The target is gamma-D-glutamyl-L-diamino acid endopeptidase 1 from Bacillota.

Target sequence: MRCNYYRQCPVNHYPYIIQPGDTLISIAYRLEVSVSRILASNPGIDPYNLRIGQVICIPACPPNHTAIIIQPGDTLYKIAQEYNVTIASILEANPSIDPNYLRVGQRICIPSACAW

Starting minibinder: QSAKEIIKEMLKLFKVAIRDDDISEEEEIIIIRLVLREAKREHPGISDKNLRELERRMKEIVEEKKEENRQ

Computed backbone of the complex, before any changes:
């Protein structure tokens, strides 16, 4: 079962490593997450001075869901079995997903708390 | 009309930055300042007049958002 292994981030968040040129504005735009949510997920962050290599937590999914990154060979069937959920529940949690086409690197929300 | 397009581009970033909820006064200040800094960084030739216009437009959007949330 794939779970977030970084202890720096809460459930339903994934770690993001600050890259050269990143700002909270550019990150928020690219990841389609508000700056307000990023700030709430990272108490104590200095929003004006991000450092390259700094890890921040990005909210990815609603409560009681686990965010995963699609890997080569993933299918909804395999993921549903791995997380002990139905394909239908994954589709409800991700209304814009194409059930016949998953992209490697795509983020999706699984309606199951990470057991880890 | 390069300045007008820059302002539209920056307002797109701002709208995503604030899209989810009511923002606090502290968050409003932070986000506006971040967008102004982004505008200067991405468009070093932007005039002070256009930065003030961008700021005015962002404050207008926040006020409109507050009006919508009163119900």
């Amino acid at each position: 079962m794939r779970c977030n292994y970084y202890r720096q981030c809460p459930v339903n968040h994934y770690p993001y490593i600050i890259q050269p040129g990143d700002t909270l504005i550019s990150i928020a735009y690219r990841l389609e997450v508000s700056v307000s949510r990023i700030l709430a997920s990272n108490p104590g962050i200095d929003p004006y001075n991000l450092r390259i290599g700094q890890v921040i937590c990005i909210p990815a999914c609603p409560p009681n869901h686990t965010a995963i990154i699609i890997q080569p060979g993933d299918t909804l069937y395999k993921i549903a079995q791995e997380y002990n959920v139905t394909i239908a529940s994954i589709l409800e949690a991700n209304p814009s997903i194409d059930p016949n086409y998953l992209r490697v690197g795509q983020r999706i929300c699984i309606p199951s708390a990470c057991a880890w | 009309q390069s300045a007008k397009e820059i302002i539209k581009e920056m307002l797109k970033l701002f709208k995503v930055a604030i899209r989810d909820d009511d923002i606090s006064e502290e968050e409003e200040i932070i986000i506006i300042r971040l967008v102004l800094r982004e505008a200067k960084r991405e468009h070093p030739g932007i005039s002070d007049k256009n930065l003030r216009e961008l700021e005015r437009r962002m404050k207008e959007i926040v006020e409109e958002k507050k009006e919508e949330n009163r119900q």

None of these binders has been made or tested, and every structure and outcome is a computed prediction.

What do D20F, I31F, R33Q and R37L, made together in the starting binder, do to complex formation? It is predicted to be strongly disfavoured, so the starting design remains the current lead. Originally, the binder's loop residue D20 hydrogen-bonds to target S34, while on helix 2, I31 rests against target V35, and R33 and R37 meet target Y48. The variant has no reliable placement on the target. Trading polar groups for greasy bulk may be costly, but no single swap can be blamed.

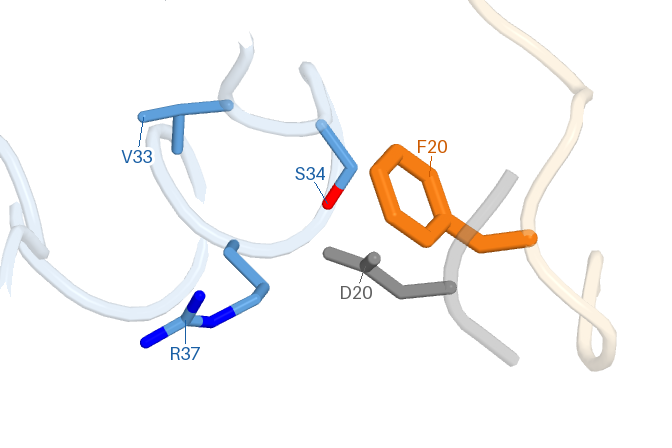
D20F near target V33, S34 and R37, with the old side chain in gray, the new one in orange and the target's residues in blue. In every panel, a dashed line is a polar contact in that particular model; some don't hold up in repeat predictions, and the text doesn't count them.

Imagine a binder that differs from the current lead only by I31V and R37F: how does its affinity compare? Predicted affinity is lower, and both swaps are dropped. The smaller valine still reaches target V35. Binder R37, however, lies against target Y48 and hydrogen-bonds to its backbone, whereas phenylalanine finds no lasting contact. Its ring has no donor for that bond, which plausibly explains the loss, though the valine may contribute.

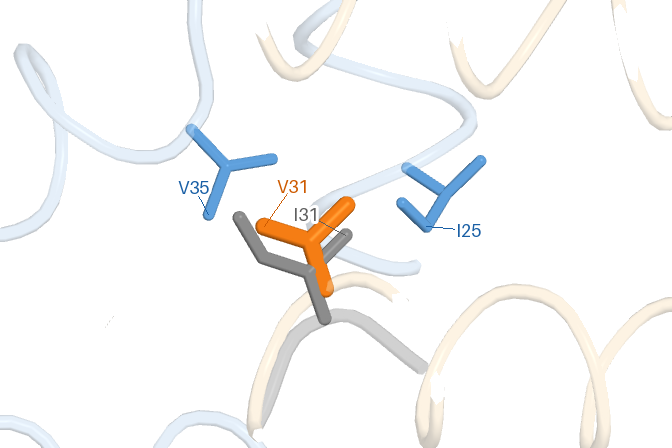
I31V beside target I25 and V35.

What's the likely effect of L13A, L34E, E38Y and R41G? A large loss in predicted binding, and the lead stands. Binder L13, on helix 1, covers target I25 and Y29, while L34, on helix 2, nestles among target L24, I25, P47 and Y48. Binder E38 and R41 hydrogen-bond to target T23 and the G21 backbone, respectively. No dependable pose emerges after the swaps. Shrinking one leucine and giving the other's position a charge could undermine the hydrophobic interface, as might losing the polar links beside it.

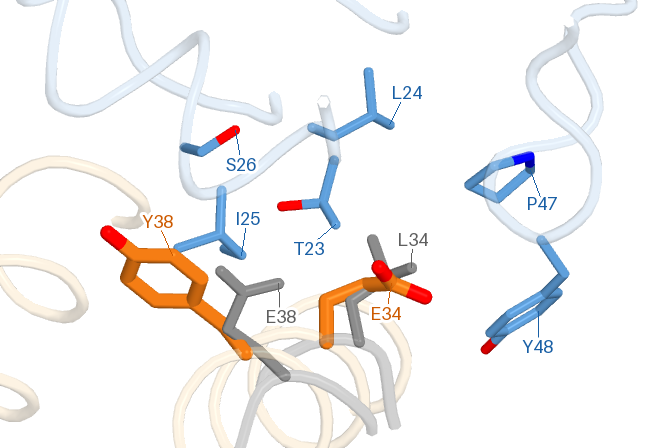
L34E and E38Y with target T23, L24, I25, P47 and Y48.

Does pairing K12N with L34Q favour or disfavour binding? It strongly disfavours modelled binding, and neither swap is kept. Binder K12 only grazes target Y29, whereas L34 fills the patch between target I25 and Y48. The variant cannot be placed with confidence, but suspicion falls on the glutamine: even an uncharged amide is expensive to bury without hydrogen-bonding partners.

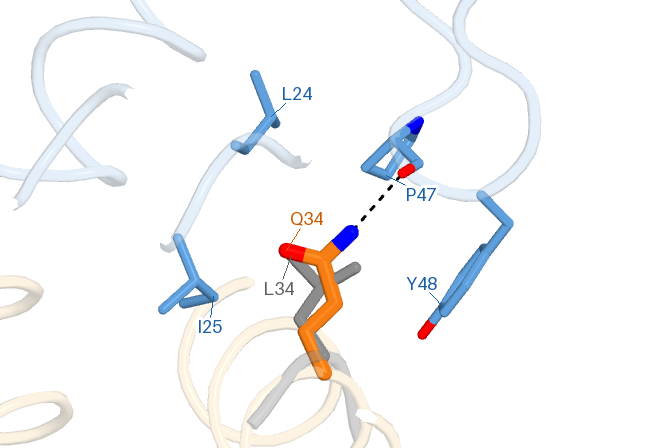
L34Q among target L24, I25, P47 and Y48.

Is the variant with I23T and E38D better, worse or tied? Better, by prediction, and it becomes the current lead. In the binder's loop, I23 has no regular partner, while threonine brushes target S36. On helix 2, the shorter aspartate preserves the hydrogen bond to target T23 and now also sits snugly against it. Elsewhere, binder K12 settles onto target Y29, and binder R37 loses its close packing with target Y48. A shorter acid may hold its bond with less freedom to give up, but this round cannot divide the credit.

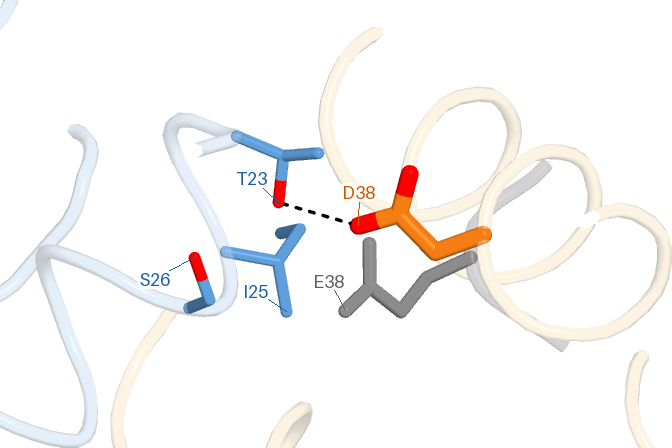
E38D beside target T23, I25 and S26.

What would you predict for complex formation with A17V, R19H, D20N and L34W? It is predicted to be heavily disfavoured, and the set is discarded. In the lead, binder A17 lies against target V35, their backbones joined by a hydrogen bond. Binder R19 bonds to the backbone of target E32, and D20 now makes only glancing contacts. With no trustworthy pose for the variant, crowding is just a hypothesis: valine adds a branch where the chains approach closely, and tryptophan may overfill the leucine's site.

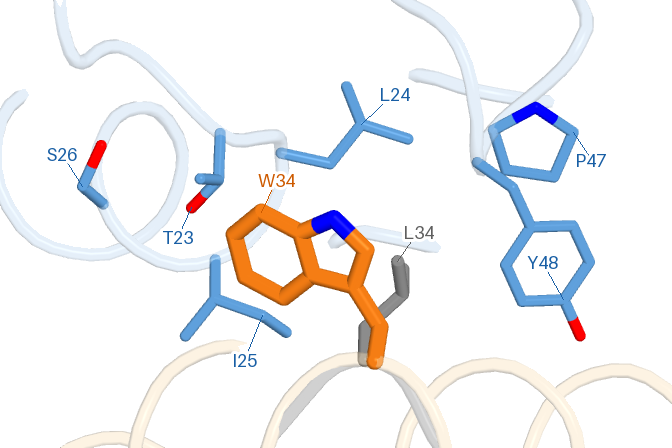
L34W, with the variant laid onto the earlier design's pose, near target L24, I25, P47 and Y48.

Suppose the only changes are K12Y and L13A: where does affinity go? The computed affinity falls below the lead's, so neither carries forward. Tyrosine maintains the lysine's contact with target Y29, but alanine scarcely reaches target I25 and Y29, which leucine covers well. The lost nonpolar surface is the likelier cause, and an aromatic neighbour apparently cannot make up for it.

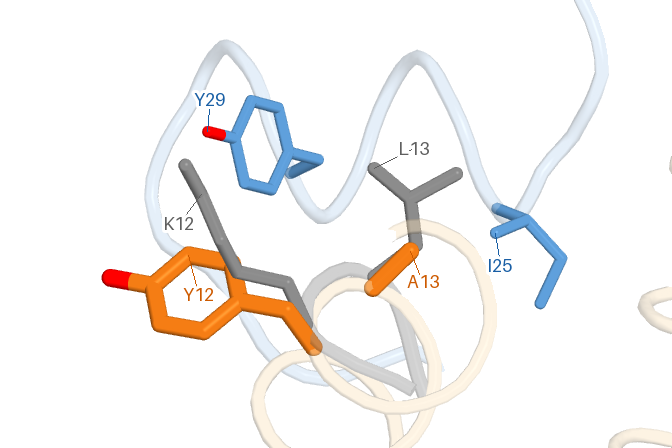
L13A and K12Y opposite target I25 and Y29.

What should we expect from K12D, L13M, D20Q and I31D? A large predicted loss in binding, leaving the lead as it is. Binder K12 and L13 normally lean on target Y29, D20 skims the surface around target S36, and I31 meets target V35. The variant adopts no convincing bound arrangement. Methionine is a fairly mild replacement for leucine, so a carboxylate facing the target's valine looks more suspect, although that swap is not isolated.

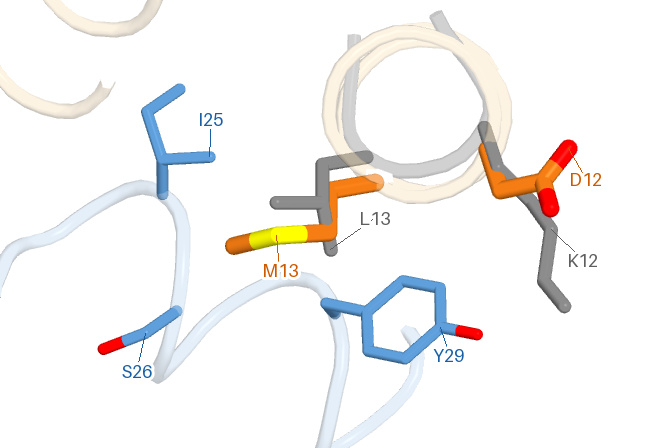
L13M and K12D near target I25, S26 and Y29.

Do K12R, L13H, R19S and I30L work for or against binding? They favour it in the prediction, and all four enter the current lead. On helix 1, histidine retains the leucine's contacts with target I25 and Y29, perhaps because its ring offers enough surface. On helix 2, L30 meets target P47 and Y48 just as isoleucine does. Binder R12 only skims target Y29, and S19 gives up the bond to target E32 for a faint touch on target S34.

Meanwhile, binder V16 gains contact with target E32 and binder D38 with target I25, while binder R33 eases off target Y48. The benefit may come from this resettling, and it cannot be assigned to one swap.

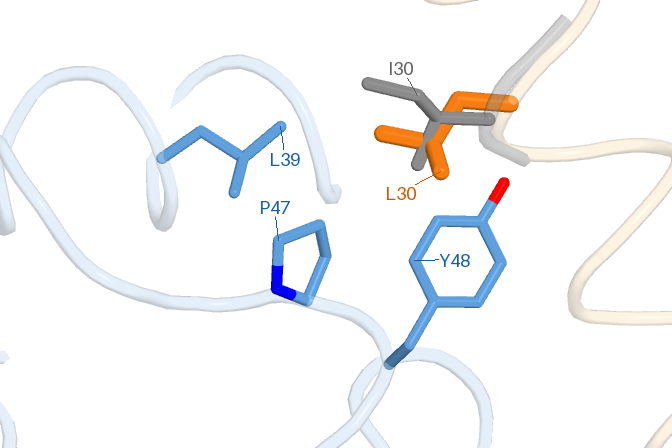
I30L beside target L39, P47 and Y48.

How would you tag L34N with R37Q: better, worse or tie? Far worse in predicted binding, and the pair is rejected. Binder N34 holds on to target I25 but loses the leucine's contacts with target L24, P47 and Y48. Binder Q37 loses the arginine's bond to the target Y48 backbone and finds no stable substitute. Together, the amides seem to loosen helix 2 from this target loop.

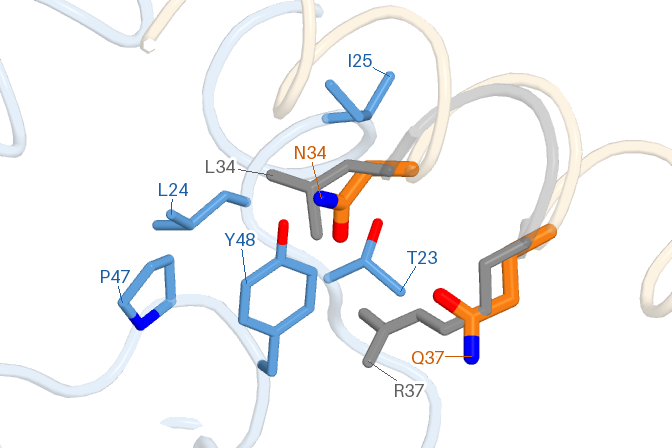
L34N and R37Q with target L24, I25, P47 and Y48.

How does complex formation respond to E28Y and R33A? It is predicted to be essentially unaffected, so the lead is retained. Both sit on binder helix 2, where position 28 makes no sustained target contact with either side chain, and position 33 only grazes target Y48 before and after. Binder D20 slips from target S36 without an evident net cost.

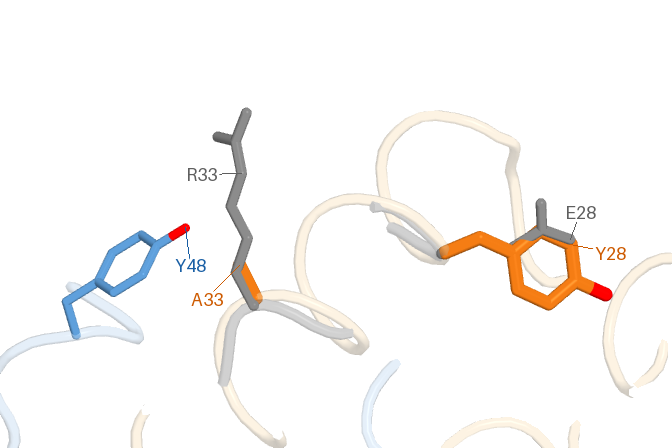
R33A and E28Y, shown with target Y48.

Picture the lead with just S24T and R33A: is its affinity higher, lower or comparable? Comparable, as modelled, and the swaps are not adopted. Neither serine nor threonine at binder loop position 24 steadily engages the target. Alanine again brushes target Y48 as the arginine does, suggesting that the long side chain adds little here.

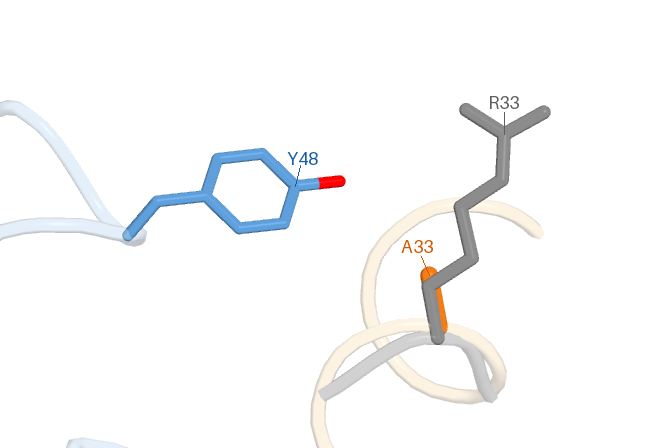
R33A next to target Y48.

What is likely to follow from D20Q, E27N, R37Y and D38Y? A large drop in computed binding, so the lead holds. Binder Q20 meets target S34 and R37 in place of S36, and N27 keeps the hydrogen bond to target S36 without the glutamate's packing. Binder Y37 lies against target Y48 but loses the backbone bond. Binder Y38 stays on target T23 and I25, exchanging the bond to T23 for one to the target P47 backbone, and binder V16 leaves target E32.

With so much still touching, the contacts do not fully explain a loss this large. The original hydrogen bonds or charges may matter more than their replacements.

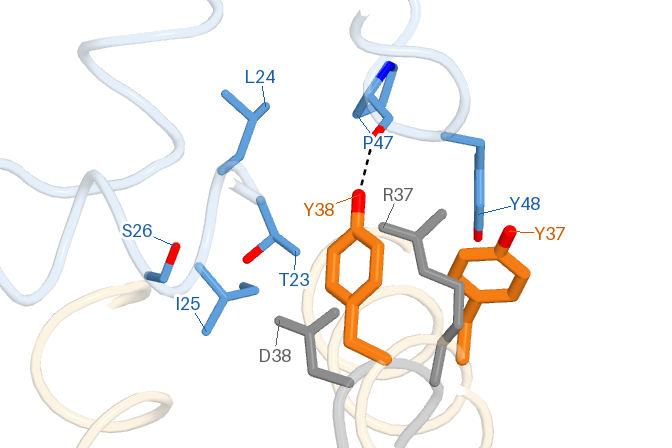
D38Y and R37Y with target T23, I25, P47 and Y48.

Would you say Q1P and D21P favour binding or disfavour it? They are predicted to do neither, and are left out. Position 1 begins the binder, and position 21 lies in the loop after helix 1. Neither has a persistent target contact before or after, and these locations presumably tolerate proline's constrained backbone.

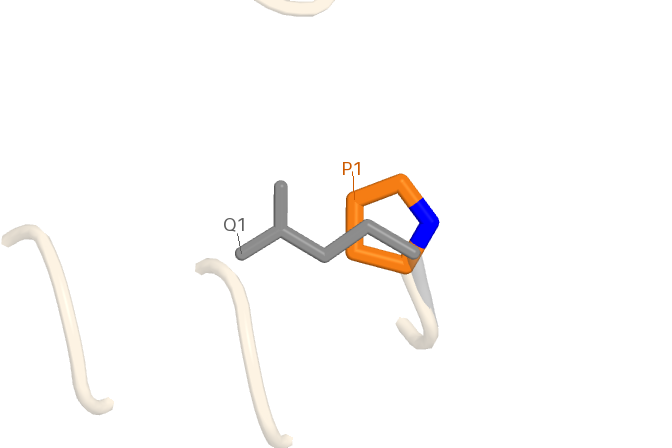
Q1P, with no target residue near enough to be drawn.

Better, worse or tie for R33A with E68R? The prediction is a tie, and the lead is unchanged. Binder position 68, on helix 3, has no steady target partner with either charge, and position 33 keeps its faint contact with target Y48. R33A has now tied alongside three different swaps, good evidence that this arginine is dispensable in the current lead.

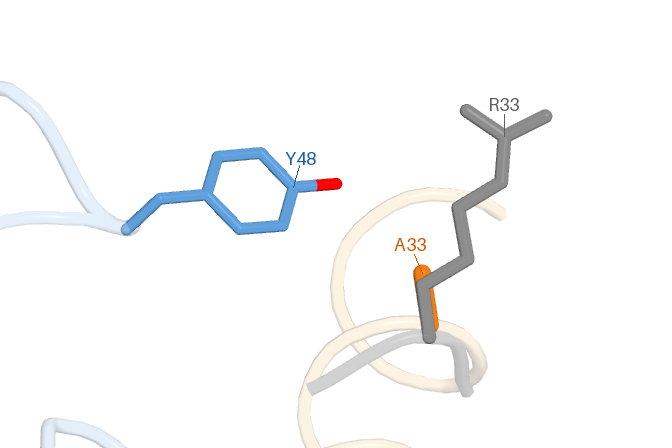
R33A alongside target Y48.

What do you expect I31L and R37F to do to complex formation? It is predicted to be sharply disfavoured, and neither is accepted. Binder L31 still contacts target V35, while F37 rests on target Y48 without the arginine's backbone bond. Farther away, binder D20 and E27 lose their packing against target S36, and binder D38 parts from target I25. The missing bond, the different branching at position 31, or both may shift how the binder sits.

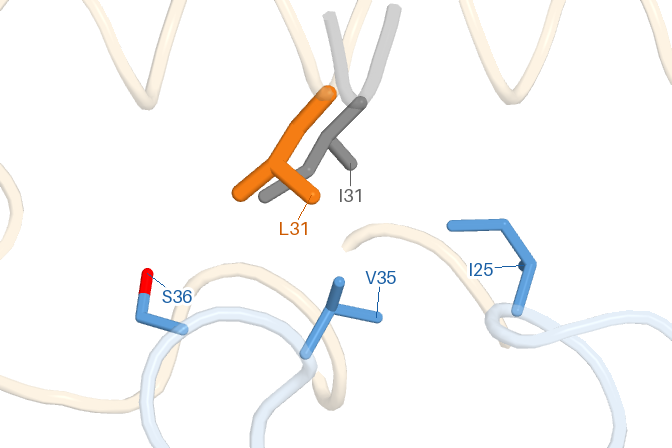
I31L near target I25, V35 and S36.

The best design overall carries K12R, L13H, R19S, I23T, I30L and E38D. It has a confidently modelled interface and is predicted to bind better than the start.

Final sequence: QSAKEIIKEMLRHFKVAISDDDTSEEEEILIIRLVLRDAKREHPGISDKNLRELERRMKEIVEEKKEENRQ

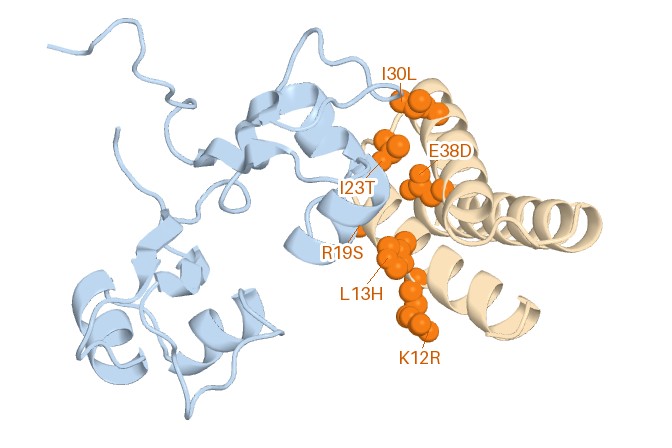
The whole final complex, with the target in pale blue, the binder in pale orange and side chains that differ from the start as orange spheres.

So what does this target want from a binder? The predictions favour a hydrophobic centre, with binder L34 among target L24, I25, P47 and Y48, supported by binder L30, I31 and V35. Every variant replacing L34 or I31 fares worse, though always in company with other swaps. On helix 1, they favour enough bulk at position 13, histidine or leucine, to cover target I25 and Y29. The best design also keeps V16 against target Y29 and E32, and a small A17 where the backbone bonds to target V35.

Around that centre, the predictions favour well-placed polar groups: binder E27 bonding to target S36, binder D38 to target T23, and binder R37 to the backbone of target Y48. Binder positions 1, 21, 24, 28, 33 and 68 appear tolerant of the swaps seen in the tied rounds. The changes to avoid, as far as combined swaps can show, are polar or oversized residues in the hydrophobic centre, alanine at position 13, and giving up the arginine at position 37, even for a ring that still touches the target.